# Fitting a minibinder to a Pseudomonas peptidase

The target is a Pseudomonas protein of the peptidoglycan DD-metalloendopeptidase family, possibly a single domain of it.

Target sequence: IVQVNDSFSRLTGYSPADVLDQPPREPAPGPLVSSTGAVYGGAFGSARGKLPWPVNGRVVARFGSQRGDDPRAKWDGVLISASAGSTVRAVHGGRVVFADWLRGAGLLVILDHGGGYLSLYGHNQSLLKDAGDTVKAGDPIATVGTSGGQSSPAVYFAIRHQGRPADPTTWCRAQG

Starting binder: QERREELQKEIDEKMDELKNSDYGESVYQIYDIFKEKADDDEESIIEVQEMFLKALKFMLELENQ

This is the structural model for those sequences.
């Protein structure tokens, strides 16, 4: 269960407003030419509103909605219903920094896109990439499943920036 | 208890080894994600620590290639 505001506040002792007011932790300005453009298809931040969705499906749990019976537990990503075995694809270029089982998430892929951005893909049936692999937008990374206690086939999909969960519907393009 | 402390010490050491690597920006975020999956009982905390330590060791192996 992700307790987005509560977890974040407890870990740092900060209120959400204090965290939002702090300068972001950016890499030192340096090799801008090498790390943001050619390998990953451009900076993740500039793709806001333009990302593909990771799977053809329907959002059945929305970012920020109540998760389960606890009114303080909110979804820190989305849950996308799709047929088991459907291909889950990277939404942006990046590097696989985790591809294994994790309690509560099932089989999970985490991509590092640079610039403090991560994307997460959970509840998968199988993983098609290993940690260390580089991916491009659209590359297959997993298949939809029910792993980690999901009752029907779906992928958990989340985006984080500087540790803060972001609403995937503001990042991904409208369904078409 | 002693097992949690041992695991935390090893985690801290390996995160320090990665701080100047390509993983240095993201490893803190990833650890926070892992910690979110633990409940308040000691066994779940240890389970999460052990899985994160496995991930750290793999990242270090990739850096040393």
């Amino acid at each position: 269960i992700v307790q987005v505001n509560d977890s974040f506040s407890r870990l740092t002792g900060y209120s959400p407003a204090d965290v939002l007011d702090q300068p972001p932790r950016e890499p030192a300005p340096g090799p801008l030419v090498s790390s943001t453009g050619a390998v990953y298809g451009g900076a993740f931040g500039s793709a806001r509103g333009k990302l593909p969705w990771p799977v053809n499906g329907r959002v059945v749990a929305r970012f920020g909605s109540q998760r389960g019976d606890d009114p303080r537990a909110k979804w820190d990503g989305v849950l996308i219903s799709a047929s088991a075995g459907s291909t889950v694809r990277a939404v942006h270029g990046g590097r696989v920094v985790f591809a294994d089982w994790l309690r509560g998430a099932g089989l999970l892929v985490i991509l590092d896109h640079g610039g403090g951005y991560l994307s997460l893909y959970g509840h998968n049936q199988s993983l098609l990439k290993d940690a260390g692999d580089t991916v491009k937008a659209g590359d297959p990374i997993a298949t939809v499943g029910t792993s980690g206690g999901q009752s029907s086939p779906a992928v958990y999909f989340a985006i984080r920036h500087q540790g803060r969960p972001a609403d995937p519907t503001t990042w991904c393009r409208a369904q078409g | 208890q002693e097992r949690r402390e041992e695991l935390q010490k090893e985690i801290d050491e390996k995160m320090d080894e990665l701080k100047n690597s390509d993983y240095g920006e993201s490893v803190y975020q990833i650890y926070d994600i892992f910690k979110e999956k633990a409940d308040d009982d000691e066994e779940s905390i240890i389970e999460v620590q052990e899985m994160f330590l496995k991930a750290l060791k793999f990242m270090l192996e990739l850096e040393n290639q």

The site spans strands carrying the hydrophobic V97, F98 and L102 and the charged R95, D100, D112 and R160, along with loops that include R103. The 65-residue binder meets it mainly through helices 2 and 3. All substitutions are in the binder, and any residue numbered above 65 is the target's.

Nothing here was measured: every structure and every effect on binding is a model's prediction.

## F34L and E36W

In helix 2, F34 rests against target F98 and L102, while E36 forms a salt bridge with R160 near the like-charged D76. What happens with leucine and tryptophan in their places?

Result: The predicted effect is strongly negative, and the mutant cannot be placed reliably on the target. Reduced hydrophobic coverage, the missing charge or tryptophan's bulk could each be responsible.

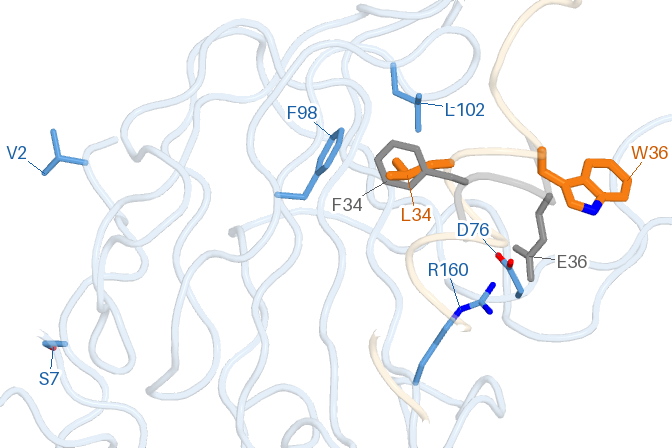
F34L and E36W near target F98, L102, D76 and R160, with old side chains gray, new ones orange and target residues blue. The close-ups each come from a single predicted structure, whose polar contacts are dashed; the text follows the consensus of the predictions, so the two can differ.

## Q29H and A38G

Q29, in helix 2, hydrogen-bonds to the target backbone at G116 and G163 and touches L118 and Q162. Loop residue A38 grazes R103. How do histidine and glycine compare?

Result: Predicted binding is essentially unchanged, and the starting design stays. H29 keeps contact with Q162 and G163 without the hydrogen bonds, and G38 still grazes R103. The binder shifts, bringing I30 against L118 and I33 against I110, which may compensate.

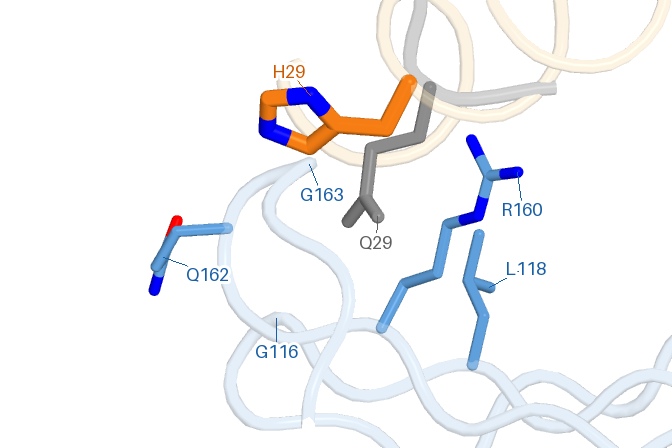
Q29H beside target G116, L118, Q162 and G163.

## S26D

S26, in helix 2, hydrogen-bonds to target D112. What does aspartate do here?

Result: This mutant is predicted to bind far more weakly. D26 puts a negative charge beside D112, so repulsion probably replaces the hydrogen bond.

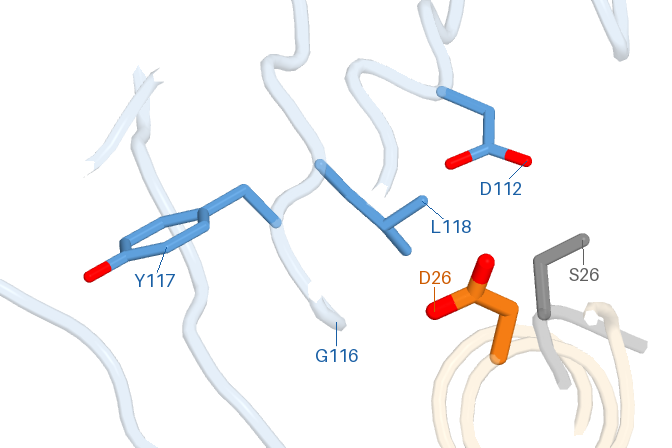
S26D beside target D112.

## K54R and M59K

In helix 3, K54 forms a salt bridge with target D100, and M59 brushes V97. How does the binder fare with arginine and lysine?

Result: The predicted effect is large and negative. R54 finds no lasting partner, K59 sits near the positive R95, and binder E47 no longer lies against R103. Either the lost bridge or the new repulsion could explain it.

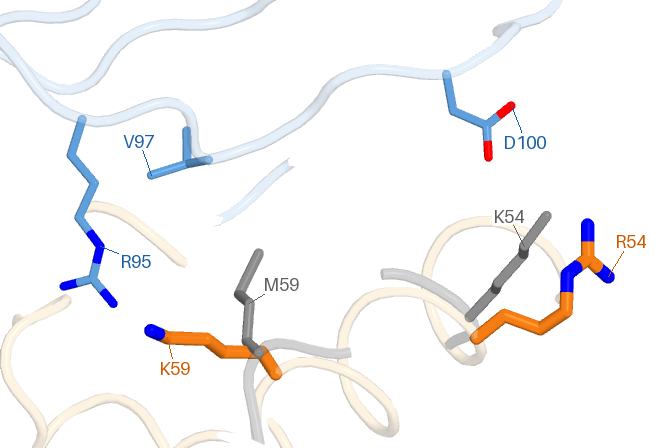
K54R and M59K with target R95, V97 and D100.

## L62A

L62, late in helix 3, lies against target G132. What follows from trimming it to alanine?

Result: The predicted effect is neutral, so the starting design remains the best design so far. A62 makes no persistent contact, suggesting that leucine's contact contributes little.

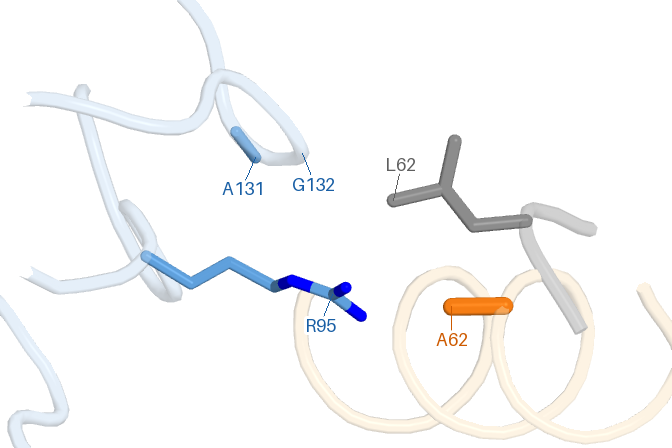
L62A near target R95, A131 and G132.

## Y23M and I33A

In helix 2, Y23 covers target R95 and V97, and I33 nestles against L120 and R160. What do methionine and alanine change?

Result: The pair is predicted to bind much more weakly, and the model finds no trustworthy arrangement for the complex. Removing both a ring and a branched side chain probably costs packing, though their shares cannot be separated.

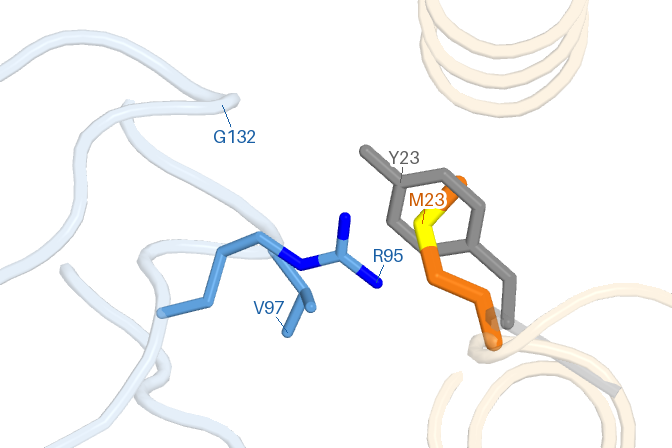
Y23M near target R95 and V97, with the mutant laid onto the earlier design's pose.

## S44G

S44, in helix 3, only skims target R103. What happens when it becomes glycine?

Result: The predicted effect is sharply negative. G44 loses touch with the target, and the backbone of binder K37 loses its hydrogen bond to R103. Glycine's flexibility may loosen the structure around that arginine.

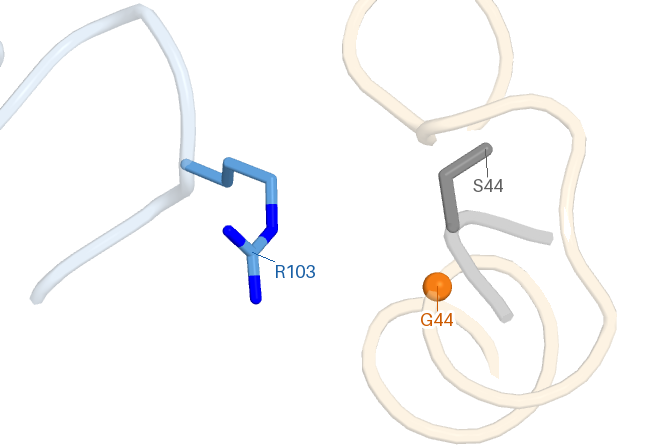
S44G beside target R103.

## M59I and L62M

M59 brushes target V97, and L62 meets G132. How do isoleucine and methionine suit this end of helix 3?

Result: The mutant is predicted to bind more tightly and becomes the best design so far, so both substitutions carry forward. I59 still just brushes V97, while M62 reaches V97 as well as G132. Methionine's reach may improve packing, but neither substitution is tested alone.

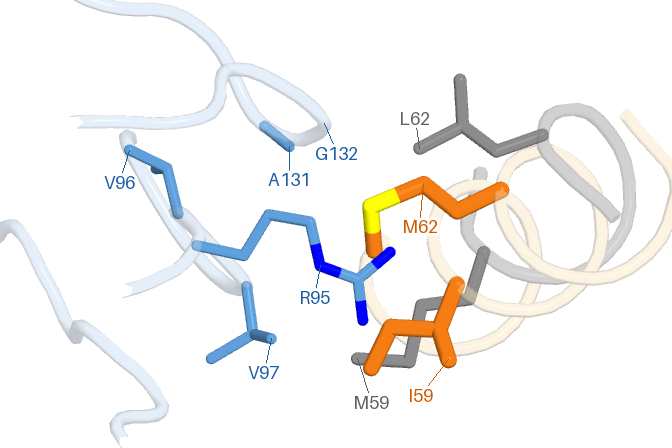
M59I and L62M near target R95, V97 and G132.

## K37L

K37, in helix 2, lies along target L102 and R103, and its backbone hydrogen-bonds to R103. How does leucine compare?

Result: The predicted effect is negative. L37 touches L102 and G104, and binder M51 gains contact with L102, but position 37's interactions with R103 disappear. The added hydrophobic contact apparently does not repay that loss.

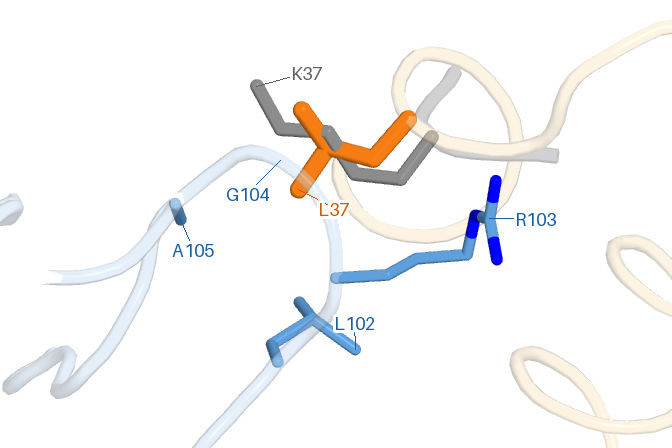
K37L with target L102, R103 and G104.

## V48K

In the best design so far, V48 of helix 3 sits against target R103. What does lysine do there?

Result: Predicted binding is far weaker, with no dependable placement of the binder. A long, positive side chain would plausibly crowd and repel the arginine.

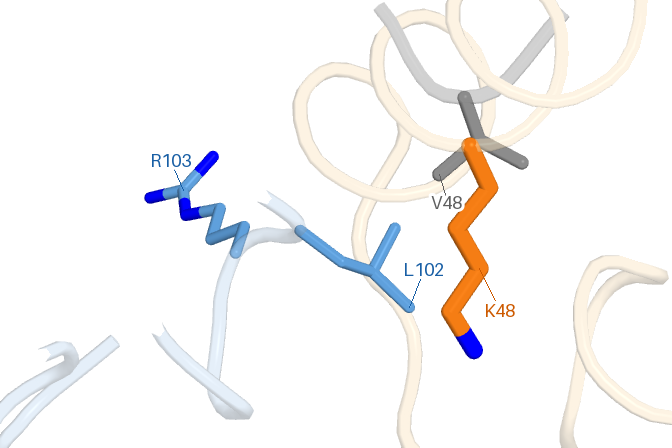
V48K near target L102 and R103.

## S26H and M62S

S26 hydrogen-bonds to target D112, and M62 touches V97 and G132. What comes of histidine at the first position and serine at the second?

Result: The predicted effect is strongly negative. H26 keeps the bond to D112, adds one to G116's backbone and touches G114, while S62 only skims R95 and G132. Binder I30 gains L118, and E63 forms a salt bridge with R95. These gains leave the decline unexplained, though serine does give up methionine's packing.

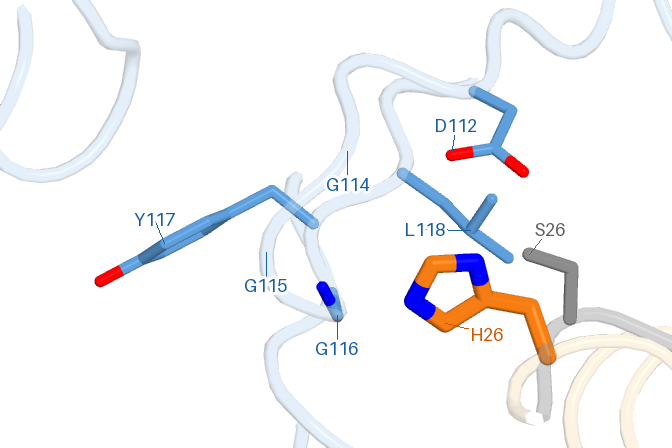
S26H among target D112, G114 and G116.

## S26H

What if S26, the partner of target D112, becomes histidine while M62 stays?

Result: This mutant, too, is predicted to bind much more weakly, so S26H suffices for a large loss. H26 bonds to D112 and G116's backbone, but binder I30 leaves V97 and A55 leaves F98. The larger side chain may push the binder off the hydrophobic strand.

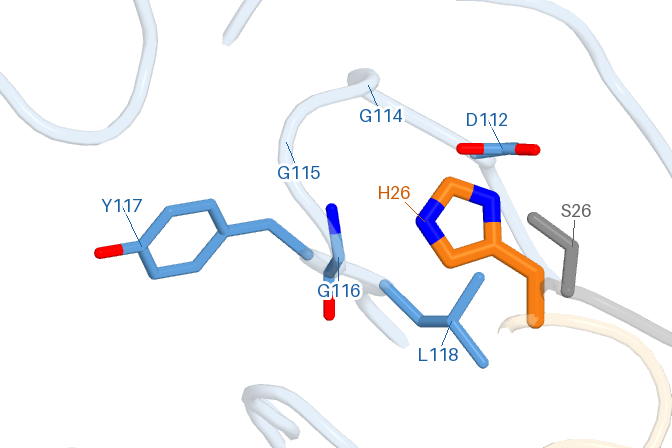
S26H beside target D112 and G116.

## E25L and S44A

E25, in helix 2, grazes target G116 and Q162, and S44 now rests against R103. How do leucine and alanine fare?

Result: The mutant is predicted to bind more weakly. L25 settles against Q162 and A44 still meets R103, but the binder shifts and K37's backbone bond to R103 is lost. S44G lost that bond too, hinting that serine supports it, although E25L may contribute.

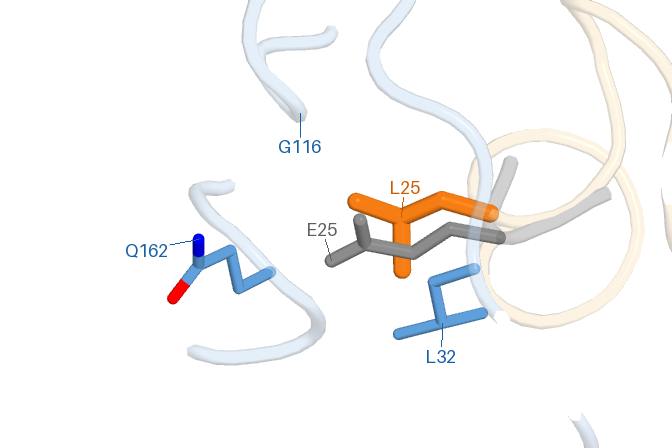
E25L near target G116 and Q162, with the old binder laid onto the new pose.

## K54R and A55K

K54 pairs with target D100, and its helix 3 neighbor A55 sits against F98. What happens with arginine and lysine here?

Result: The predicted effect is negative and large. K55 touches F98 and takes over the salt bridge to D100, while R54 has no stable partner. Binder M51 loses F98 and D100, and E47 no longer lies against R103. The longer side chains may disturb how helix 3 sits.

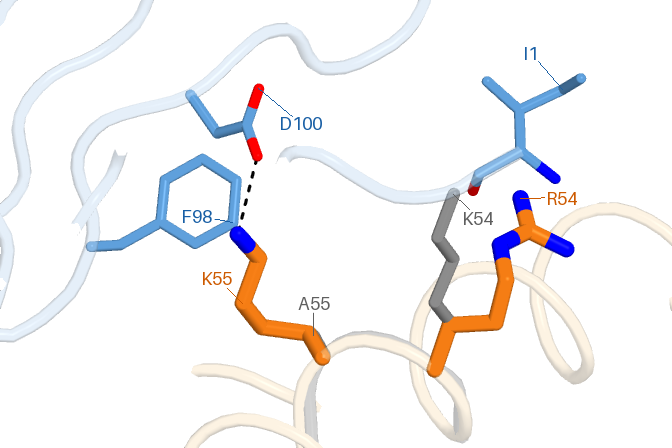
K54R and A55K near target F98 and D100, with the old binder laid onto the new pose.

## E47I and K54R

E47, in helix 3, lies against target R103 and forms a salt bridge with it, and K54 bridges to D100. What do isoleucine and arginine change?

Result: The mutant is predicted to bind far more weakly. Neither new residue holds a target contact. K37's bond to R103 also goes, as do M51's contact with D100 and M62's with V97. The lost bridges are the likely cause. Arginine misses D100 in every mutant carrying it, but K54R is never tested alone.

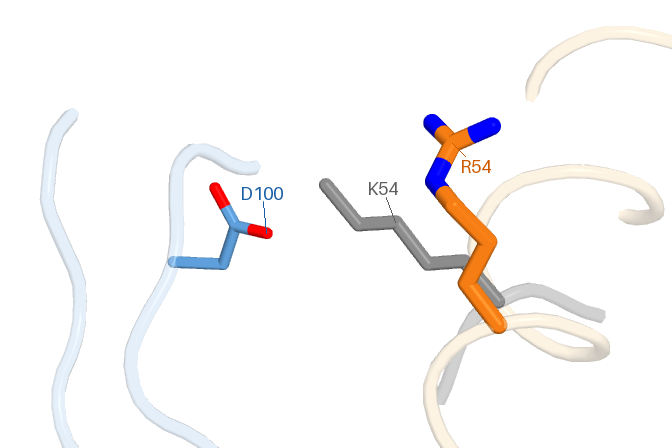
K54R beside target D100.

## F58T

F58, in helix 3, leans on target A131. What does the smaller, polar threonine do?

Result: The predicted effect is positive, and F58T is kept. T58 only grazes A131, so the contacts do not explain the gain. Perhaps a bulky ring fits this edge poorly.

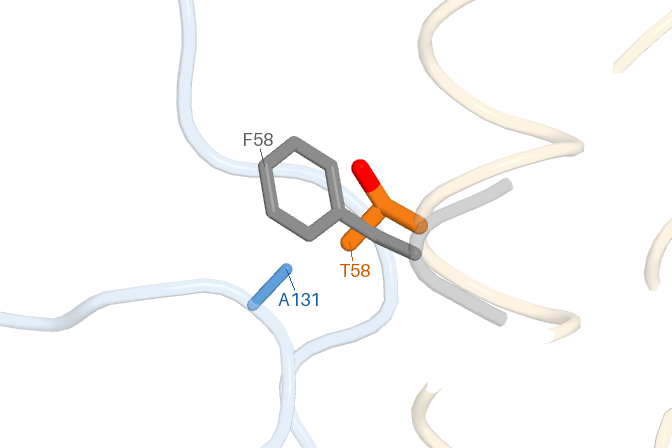
F58T beside target A131.

## What the target wants

The best design overall carries F58T, M59I and L62M. It is predicted to bind more tightly than the start, with a confidently modelled interface in which M62 touches target R95 and G132, and Y23 hydrogen-bonds to R95.

Final binder: QERREELQKEIDEKMDELKNSDYGESVYQIYDIFKEKADDDEESIIEVQEMFLKALKTILEMENQ

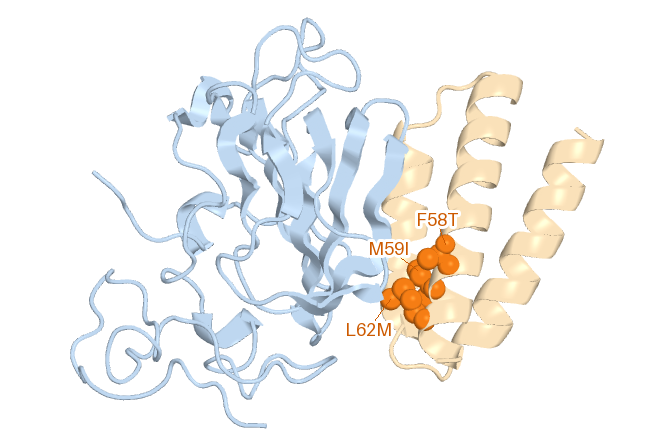
The final complex, with the target pale blue, the binder pale orange and side chains that differ from the start as orange spheres.

The predictions favor keeping hydrophobic binder residues over the target's strands: Y23 and I30 on V97, I33 on L120, and F34, M51 and the small A55 on F98. Evidence for these comes from paired substitutions or modelled contacts alone.

Around that core, they favor a small, neutral serine at 26 facing D112, and complementary charges: E36 for R160, K54 for D100, and D39 and E47 for R103. Target R103 also appears best served by K37, S44 and the uncharged V48. Late in helix 3, they favor threonine over phenylalanine at 58, with isoleucine at 59 and methionine at 62 as a pair.

The predictions argue against acid or bulk at 26, glycine at 44, leucine at 37 and lysine at 48. Less certainly, they disfavor arginine at 54 and lysine at 55 or 59. A new contact is worth little here if it appears to come at the expense of the hydrophobic strands or R103.